User: The target is a bacterial ester cyclase, with this sequence: MTGTEVSGHDEAEALKSVVRRNTEQVQGQGDFALFEELFADDFVDHTPQPGTTPDKAGVLVLYKRLRGAFPDFRPEIHWQTVDAGIVTTFKTYHGTHLGEFLGIAATGRVIQFETVDAMRVRDGRITDHWGVANLYSVLQQLGQLPNP

The starting design is a 93-residue minibinder: GDEDDEDESDEDRARRLRRRRRGLVRILRRLAADADDPELKRRLRRLARKAHRNPDASQEDLNGYIAEIAQLLQGDPELRRVFIELMKDAGFQ

The predicted pose of the binder on its target:
Amino acid sequence: MTGTEVSGHDEAEALKSVVRRNTEQVQGQGDFALFEELFADDFVDHTPQPGTTPDKAGVLVLYKRLRGAFPDFRPEIHWQTVDAGIVTTFKTYHGTHLGEFLGIAATGRVIQFETVDAMRVRDGRITDHWGVANLYSVLQQLGQLPNP
Amino acid sequence: GDEDDEDESDEDRARRLRRRRRGLVRILRRLAADADDPELKRRLRRLARKAHRNPDASQEDLNGYIAEIAQLLQGDPELRRVFIELMKDAGFQ
Repeated sequence: MTGTEVSGHDEAEALKSVVRRNTEQVQGQGDFALFEELFADDFVDHTPQPGTTPDKAGVLVLYKRLRGAFPDFRPEIHWQTVDAGIVTTFKTYHGTHLGEFLGIAATGRVIQFETVDAMRVRDGRITDHWGVANLYSVLQQLGQLPNP
Repeated sequence: GDEDDEDESDEDRARRLRRRRRGLVRILRRLAADADDPELKRRLRRLARKAHRNPDASQEDLNGYIAEIAQLLQGDPELRRVFIELMKDAGFQ
């Protein structure tokens, strides 16, 4: 082994890869053994969804809710950026509403909505999450909002 | 899904995917039988054959089939309700 240090580009790509693997393999494929590997035990969710705890267990609840409500759940990453160990990911979630979501019984509608999250990665593990999702659009697509 | 969300081995995952593919084929055939529109019936049958001919369907393949069913049914509220019930009964929630 040469002892060559990893370039800044290679380190940025490694950080993005951790978050991409979570998005595509854990969320998209249901690989919860990988979830246990990728999330730090002291992980903190700074923007927890209502009804979840701001920790690793809370993320697991959210991921199971998404996959249960949308059995064909598919995340589509559009781009990622990295700054100071924080990976920001812009993506679209796709799914068919076939289970309860946001208190709304299955409608059979095909929906999609945007999310942006930021995840801090240290030592190959996700330690922090901040995120927003276009839930207003979901409610509109599910017929839960009056026409403007 | 609940069982695919916890400590699932690769072989258990493959078995689950094959079971789900078989379930979707049955759902498609049931929907096709119930469809009144001949074009919708034909498209549902075609999709059933596509899924049947893909015994090692990946999760992505299954996701695609579910989405295609939903798109085909968007103009048929009654059949859409049947689809929701069939998916629930087959354990897709």

How does it sit on the target?

Expert: None of these binders has been made or tested, so every structure and binding effect is a prediction. The design rests mainly on its third and fourth helices. On helix 3, Asn63 and Ile66 lie against the target's Pro71–Asp72 loop segment, Ala70 meets target Thr96, and Gln71 meets target Val110. On helix 4, Phe83 and Met87 touch target Leu98, Ile84 covers target Ala106 through Gly108, and Arg80 also reaches Gly108.

Binder Arg13 and Glu60 hydrogen-bond to target Gln29. In the binder's tail, Phe92 touches target Pro71, while Gln93 contacts target Gly99 and hydrogen-bonds to the Leu98 backbone.

User: Assess whether N63Q damages binding to the target.

Expert: It does; predicted binding suffers badly. Binder Asn63 sits against target Asp72, whereas the mutant has no reliable placement on the target. Glutamine keeps the amide but adds a methylene, which suggests that this site has little room for extra length. The starting design remains the incumbent, the best so far.

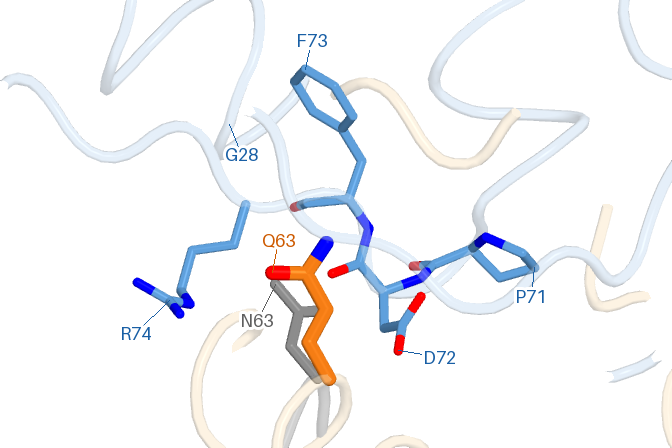
N63Q overlaid on the earlier pose near target Pro71, Asp72 and Phe73, with the old side chain gray, the new one orange and target residues blue. Only one of the repeated predictions is pictured each time, with dashes for its possible hydrogen bonds; the description keeps to bonds found in a majority of the models.

User: Explain how F83Y changes binding.

Expert: It boosts predicted binding. Both rings lie against target Leu98 from helix 4, so the contacts alone don't explain the gain. Tyrosine's hydroxyl may suit a partly exposed position while the ring preserves the hydrophobic contact. This mutant becomes the incumbent.

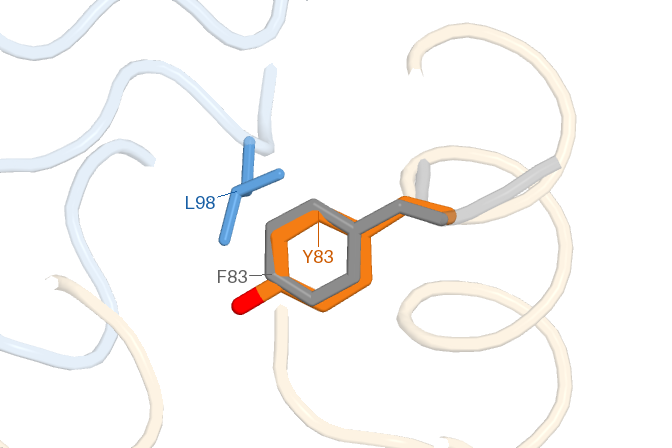
F83Y beside target Leu98.

User: How does I84Y change affinity for the target?

Expert: It is predicted to lower it sharply. Binder Ile84 fits against target Ala106, Thr107 and Gly108, but with tyrosine no convincing complex emerges. A large ring probably cannot fit where the helix approaches these small residues. The incumbent keeps Ile84.

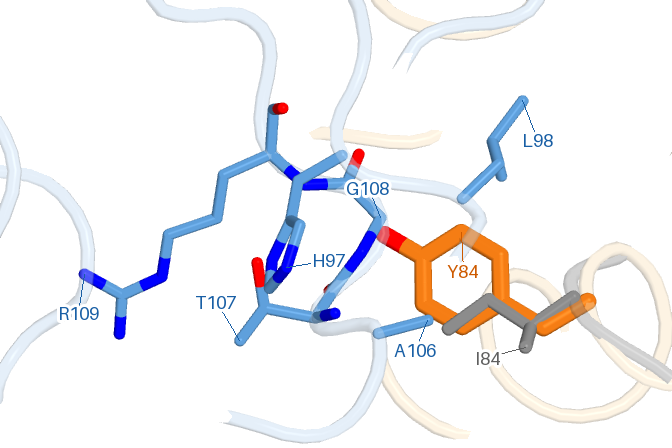
I84Y overlaid on the earlier pose, near target Leu98, Ala106, Thr107 and Gly108.

User: Is R80A a gain-of-affinity substitution?

Expert: No, it greatly reduces predicted affinity. Binder Arg80, on helix 4, leans on target Gly108 close to the positive charge of target Arg109. Alanine removes that possible repulsion, yet the binder adopts a different pose, with Ala80 only grazing target Leu98. The long side chain's packing seems to outweigh any cost of its charge, and Arg80 stays.

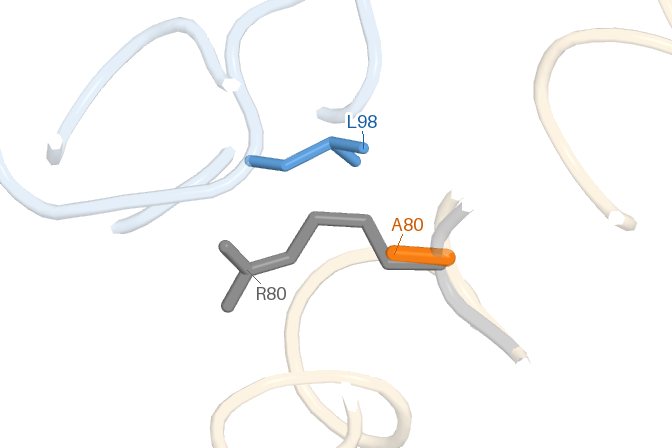
R80A near target Leu98, with the old binder overlaid on the new pose.

User: Assess whether M87Y damages binding.

Expert: It does; modelled binding suffers heavily. In the incumbent, Met87 on helix 4 touches target Pro71 and Leu98, and tyrosine does too. The losses appear in the binder's tail: Phe92 leaves target Pro71, and Gln93 loses its hold on target Gly99 and the Leu98 backbone. The rigid ring may crowd a space that flexible methionine adapts to. Met87 is retained.

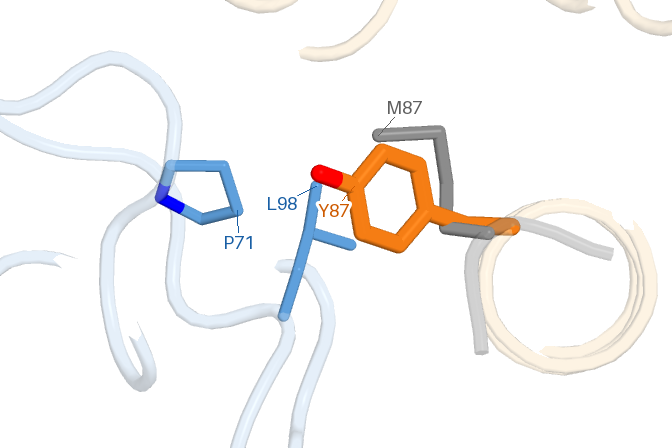
M87Y with target Pro71 and Leu98.

User: Briefly, how does Y83W change binding?

Expert: It erodes predicted binding. Tryptophan keeps tyrosine's contact with target Leu98 and adds target Thr96, which binder Ile66 now also touches. The added contacts don't account for the decline, though the larger indole may fit less comfortably. Tyr83 stays in the incumbent.

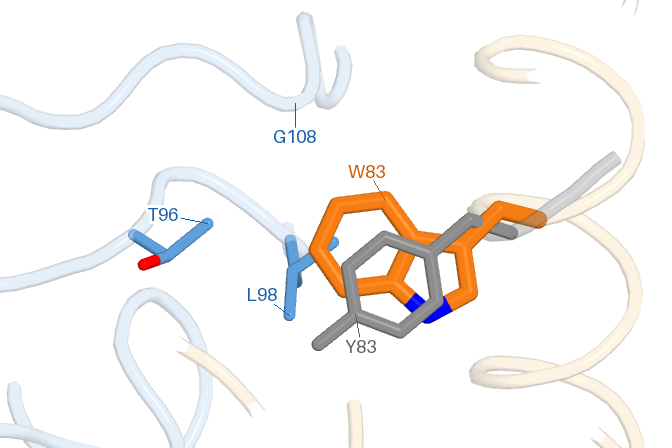
Y83W with target Thr96, Leu98 and Gly108.

User: How does I84L change affinity?

Expert: It is expected to lower it greatly. Isoleucine rests on the target's Ala106–Gly108 stretch, while the leucine mutant finds no dependable binding mode. These side chains match in size and are similarly hydrophobic, but branch at different carbons. Together with I84Y, this points to a need for isoleucine's particular shape, which the incumbent keeps.

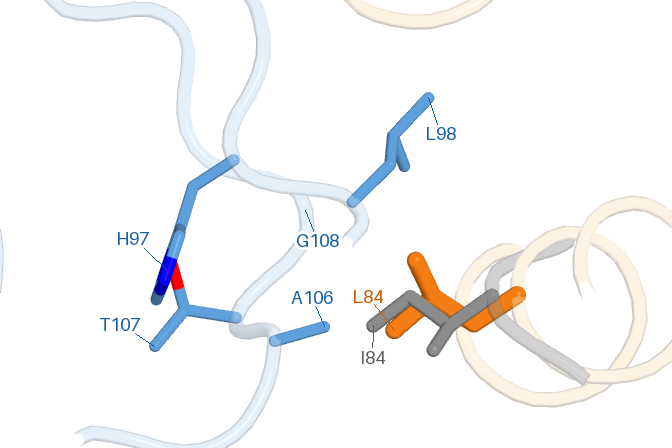
I84L near target Leu98, Ala106, Thr107 and Gly108.

User: Is F92D a gain-of-affinity substitution?

Expert: No, predicted affinity is about unchanged, and the incumbent stands. Binder Phe92 touches target Pro71, whereas aspartate has no lasting partner. Binder Gln93 also lets go of target Leu98 and Gly99, and binder Glu6 is no longer near the like-charged target Glu36. The tail contacts look dispensable, so their loss alone probably doesn't explain the M87Y result.

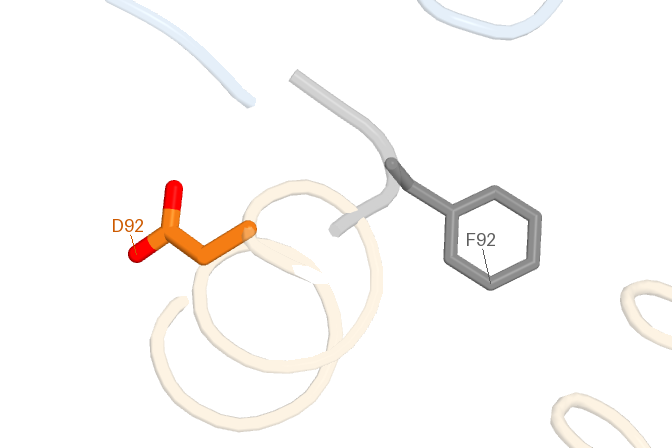
F92D with the old binder overlaid on the new pose and no target residue near enough to draw.

User: Assess whether F92M damages binding.

Expert: It doesn't; computed binding is essentially stable. Methionine only brushes target Pro71, where the ring rests in the incumbent. Again binder Gln93 loses its contacts and binder Glu6 parts from target Glu36. With charged and hydrophobic replacements faring alike, position 92 appears to contribute little. The incumbent is unchanged.

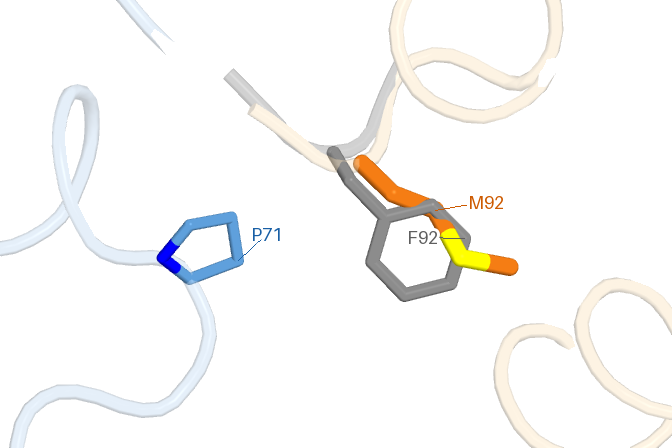
F92M beside target Pro71.

User: Explain briefly how N63E changes binding.

Expert: It severely erodes predicted binding. Binder Asn63 lies against target Asp72, and with glutamate the binder cannot be placed with confidence. Repulsion between the acids is plausible, but neutral glutamine also fares very poorly, so their shared extra length is the simpler inference. Asn63 stays.

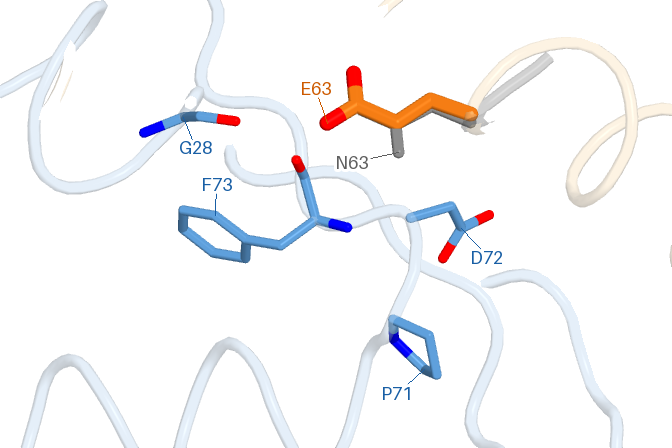
N63E overlaid on the earlier pose, near target Gly28, Pro71, Asp72 and Phe73.

User: How does E60N change affinity for the target?

Expert: It is predicted to raise it. Although Glu60 on helix 3 bonds to target Gln29 in the starting design, it has no persistent contact in the F83Y incumbent. Asparagine forms a hydrogen bond to Gln29, perhaps because its shorter, neutral amide is better positioned and can both donate and accept.

Elsewhere, binder Arg13 gains a hydrogen bond to the Gln29 backbone, binder Glu3 forms a salt bridge with target Arg67, and binder Asp4 settles against target Lys64. The incumbent is now F83Y+E60N.

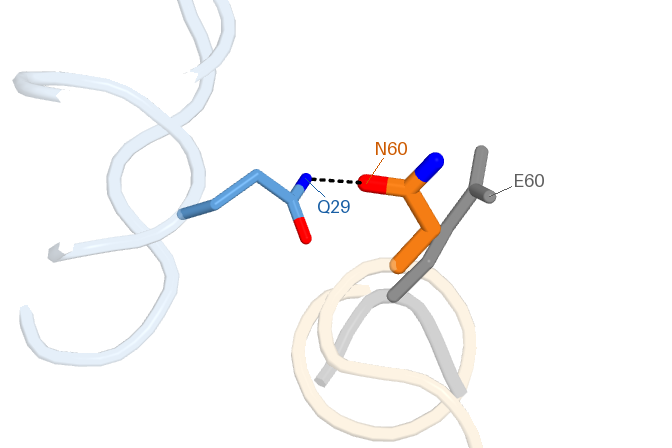
E60N beside target Gln29.

User: Is R13I a gain-of-affinity substitution?

Expert: No, it reduces predicted affinity. From helix 1, Arg13 hydrogen-bonds to the backbone of target Gln29 and Gly30. Isoleucine's short, nonpolar side chain cannot do that and makes no consistent contact. Binder Glu3 and Asp4 also lose target Arg67 and Lys64, suggesting that arginine helps hold the N-terminal region in place. Arg13 is kept.

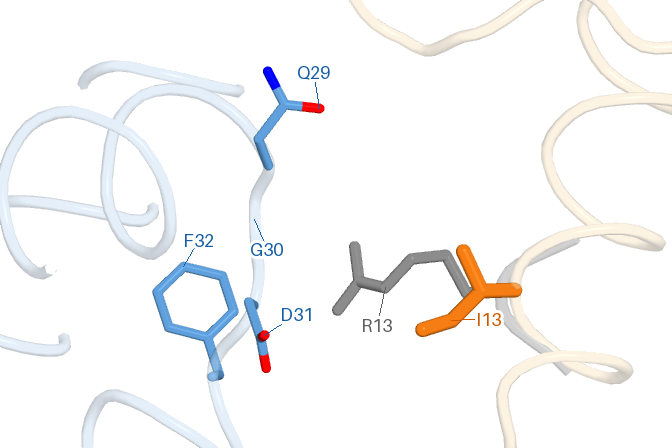
R13I with target Gln29, Gly30, Asp31 and Phe32.

User: Assess whether D4A damages binding.

Expert: It doesn't; modelled binding holds about level. Asp4, in the binder's N-terminal loop, lies against target Lys64, while alanine merely skims that lysine and target Gly30. The aspartate contact is probably worth little, as is common in flexible, exposed segments. The incumbent stands.

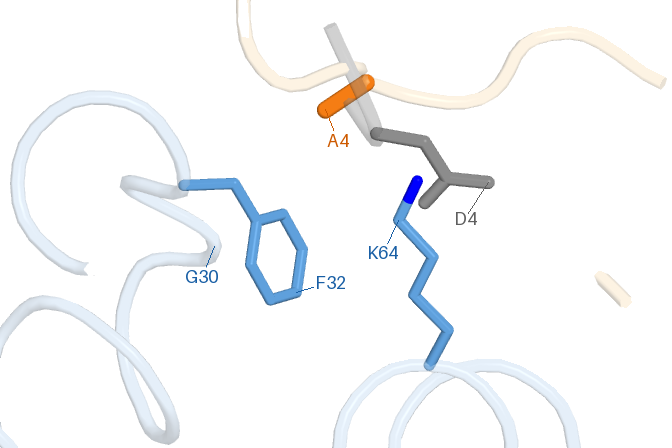
D4A near target Gly30, Phe32 and Lys64.

User: How does Q71R change binding?

Expert: It leaves predicted binding much as it is. In the incumbent, Gln71 on helix 3 makes only glancing contact with target Val110, and arginine does the same. Valine offers the new charge no partner, and the position seems peripheral. The substitution is not carried forward.

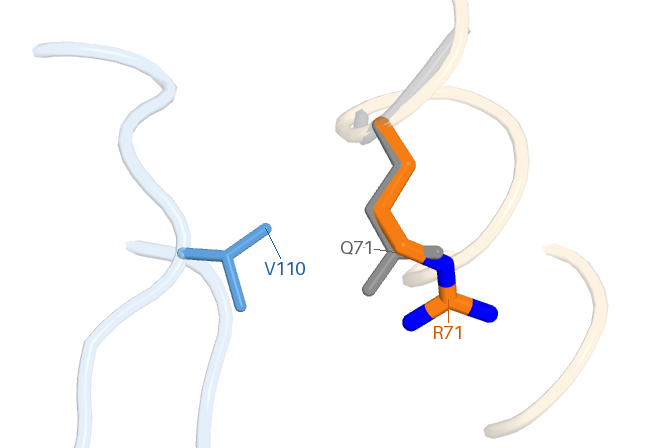
Q71R beside target Val110.

User: Is E6L a gain-of-affinity substitution?

Expert: No, computed affinity is roughly unchanged. Glu6, in the binder's N-terminal loop, sits against target Glu36 despite their like charges. Leucine instead makes hydrophobic contact with target Phe32 and Leu60. However, binder Glu3 and Asp4 lose target Arg67 and Lys64, and binder Asn60 loses its hydrogen bond to target Gln29. The gains and losses may cancel, and the incumbent keeps Glu6.

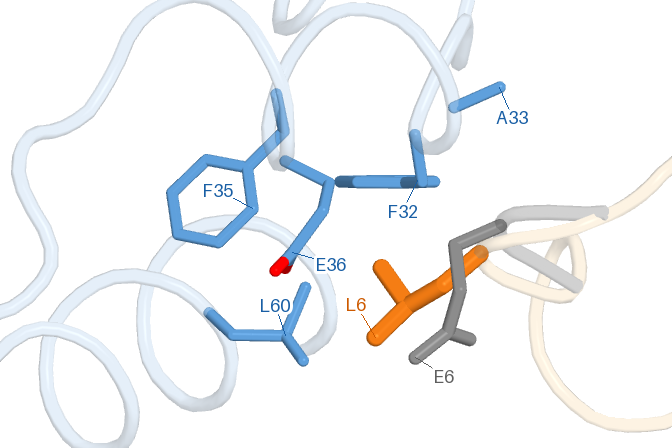
E6L near target Phe32, Glu36 and Leu60.

User: Which design is best overall?

Expert: F83Y+E60N, which has a confidently modelled interface and is predicted to bind far better than the starting design. Its sequence is: GDEDDEDESDEDRARRLRRRRRGLVRILRRLAADADDPELKRRLRRLARKAHRNPDASQNDLNGYIAEIAQLLQGDPELRRVYIELMKDAGFQ

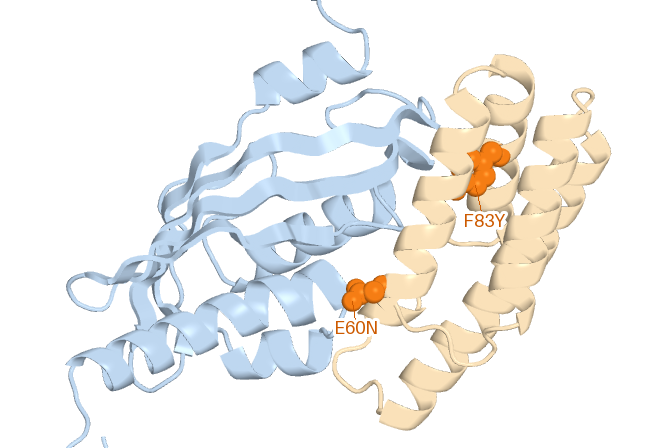
The whole final complex, with the target pale blue, the binder pale orange and the side chains from F83Y+E60N as orange spheres.

User: What does this target want from a binder?

Expert: The predictions favor a close fit of helices 3 and 4 against the target's Pro71–Phe73 loop, Leu98 and Ala106–Gly108. On the binder, that means a short amide at 63, which in the final design touches target Asp72 and hydrogen-bonds to the target's Phe73 backbone. It also means arginine's reach at 80, tyrosine at 83, isoleucine's branching at 84 and flexible methionine at 87. Binder Ile66 and Ala70 share this surface, but no mutant probes them.

Around target Gln29 and Gly30, the predictions favor hydrogen-bonding partners, supplied by binder Asn60 and Arg13. Binder positions 4, 6, 71 and 92 tolerate the substitutions tried without clear benefit.

The changes to avoid, as predicted, are lengthening 63, reshaping 84, trimming 80 to alanine, and placing tryptophan at 83, tyrosine at 87 or isoleucine at 13. Added bulk in the central patch is no guarantee of better modelled binding, which appears to depend more on matching shape and well-placed polar groups.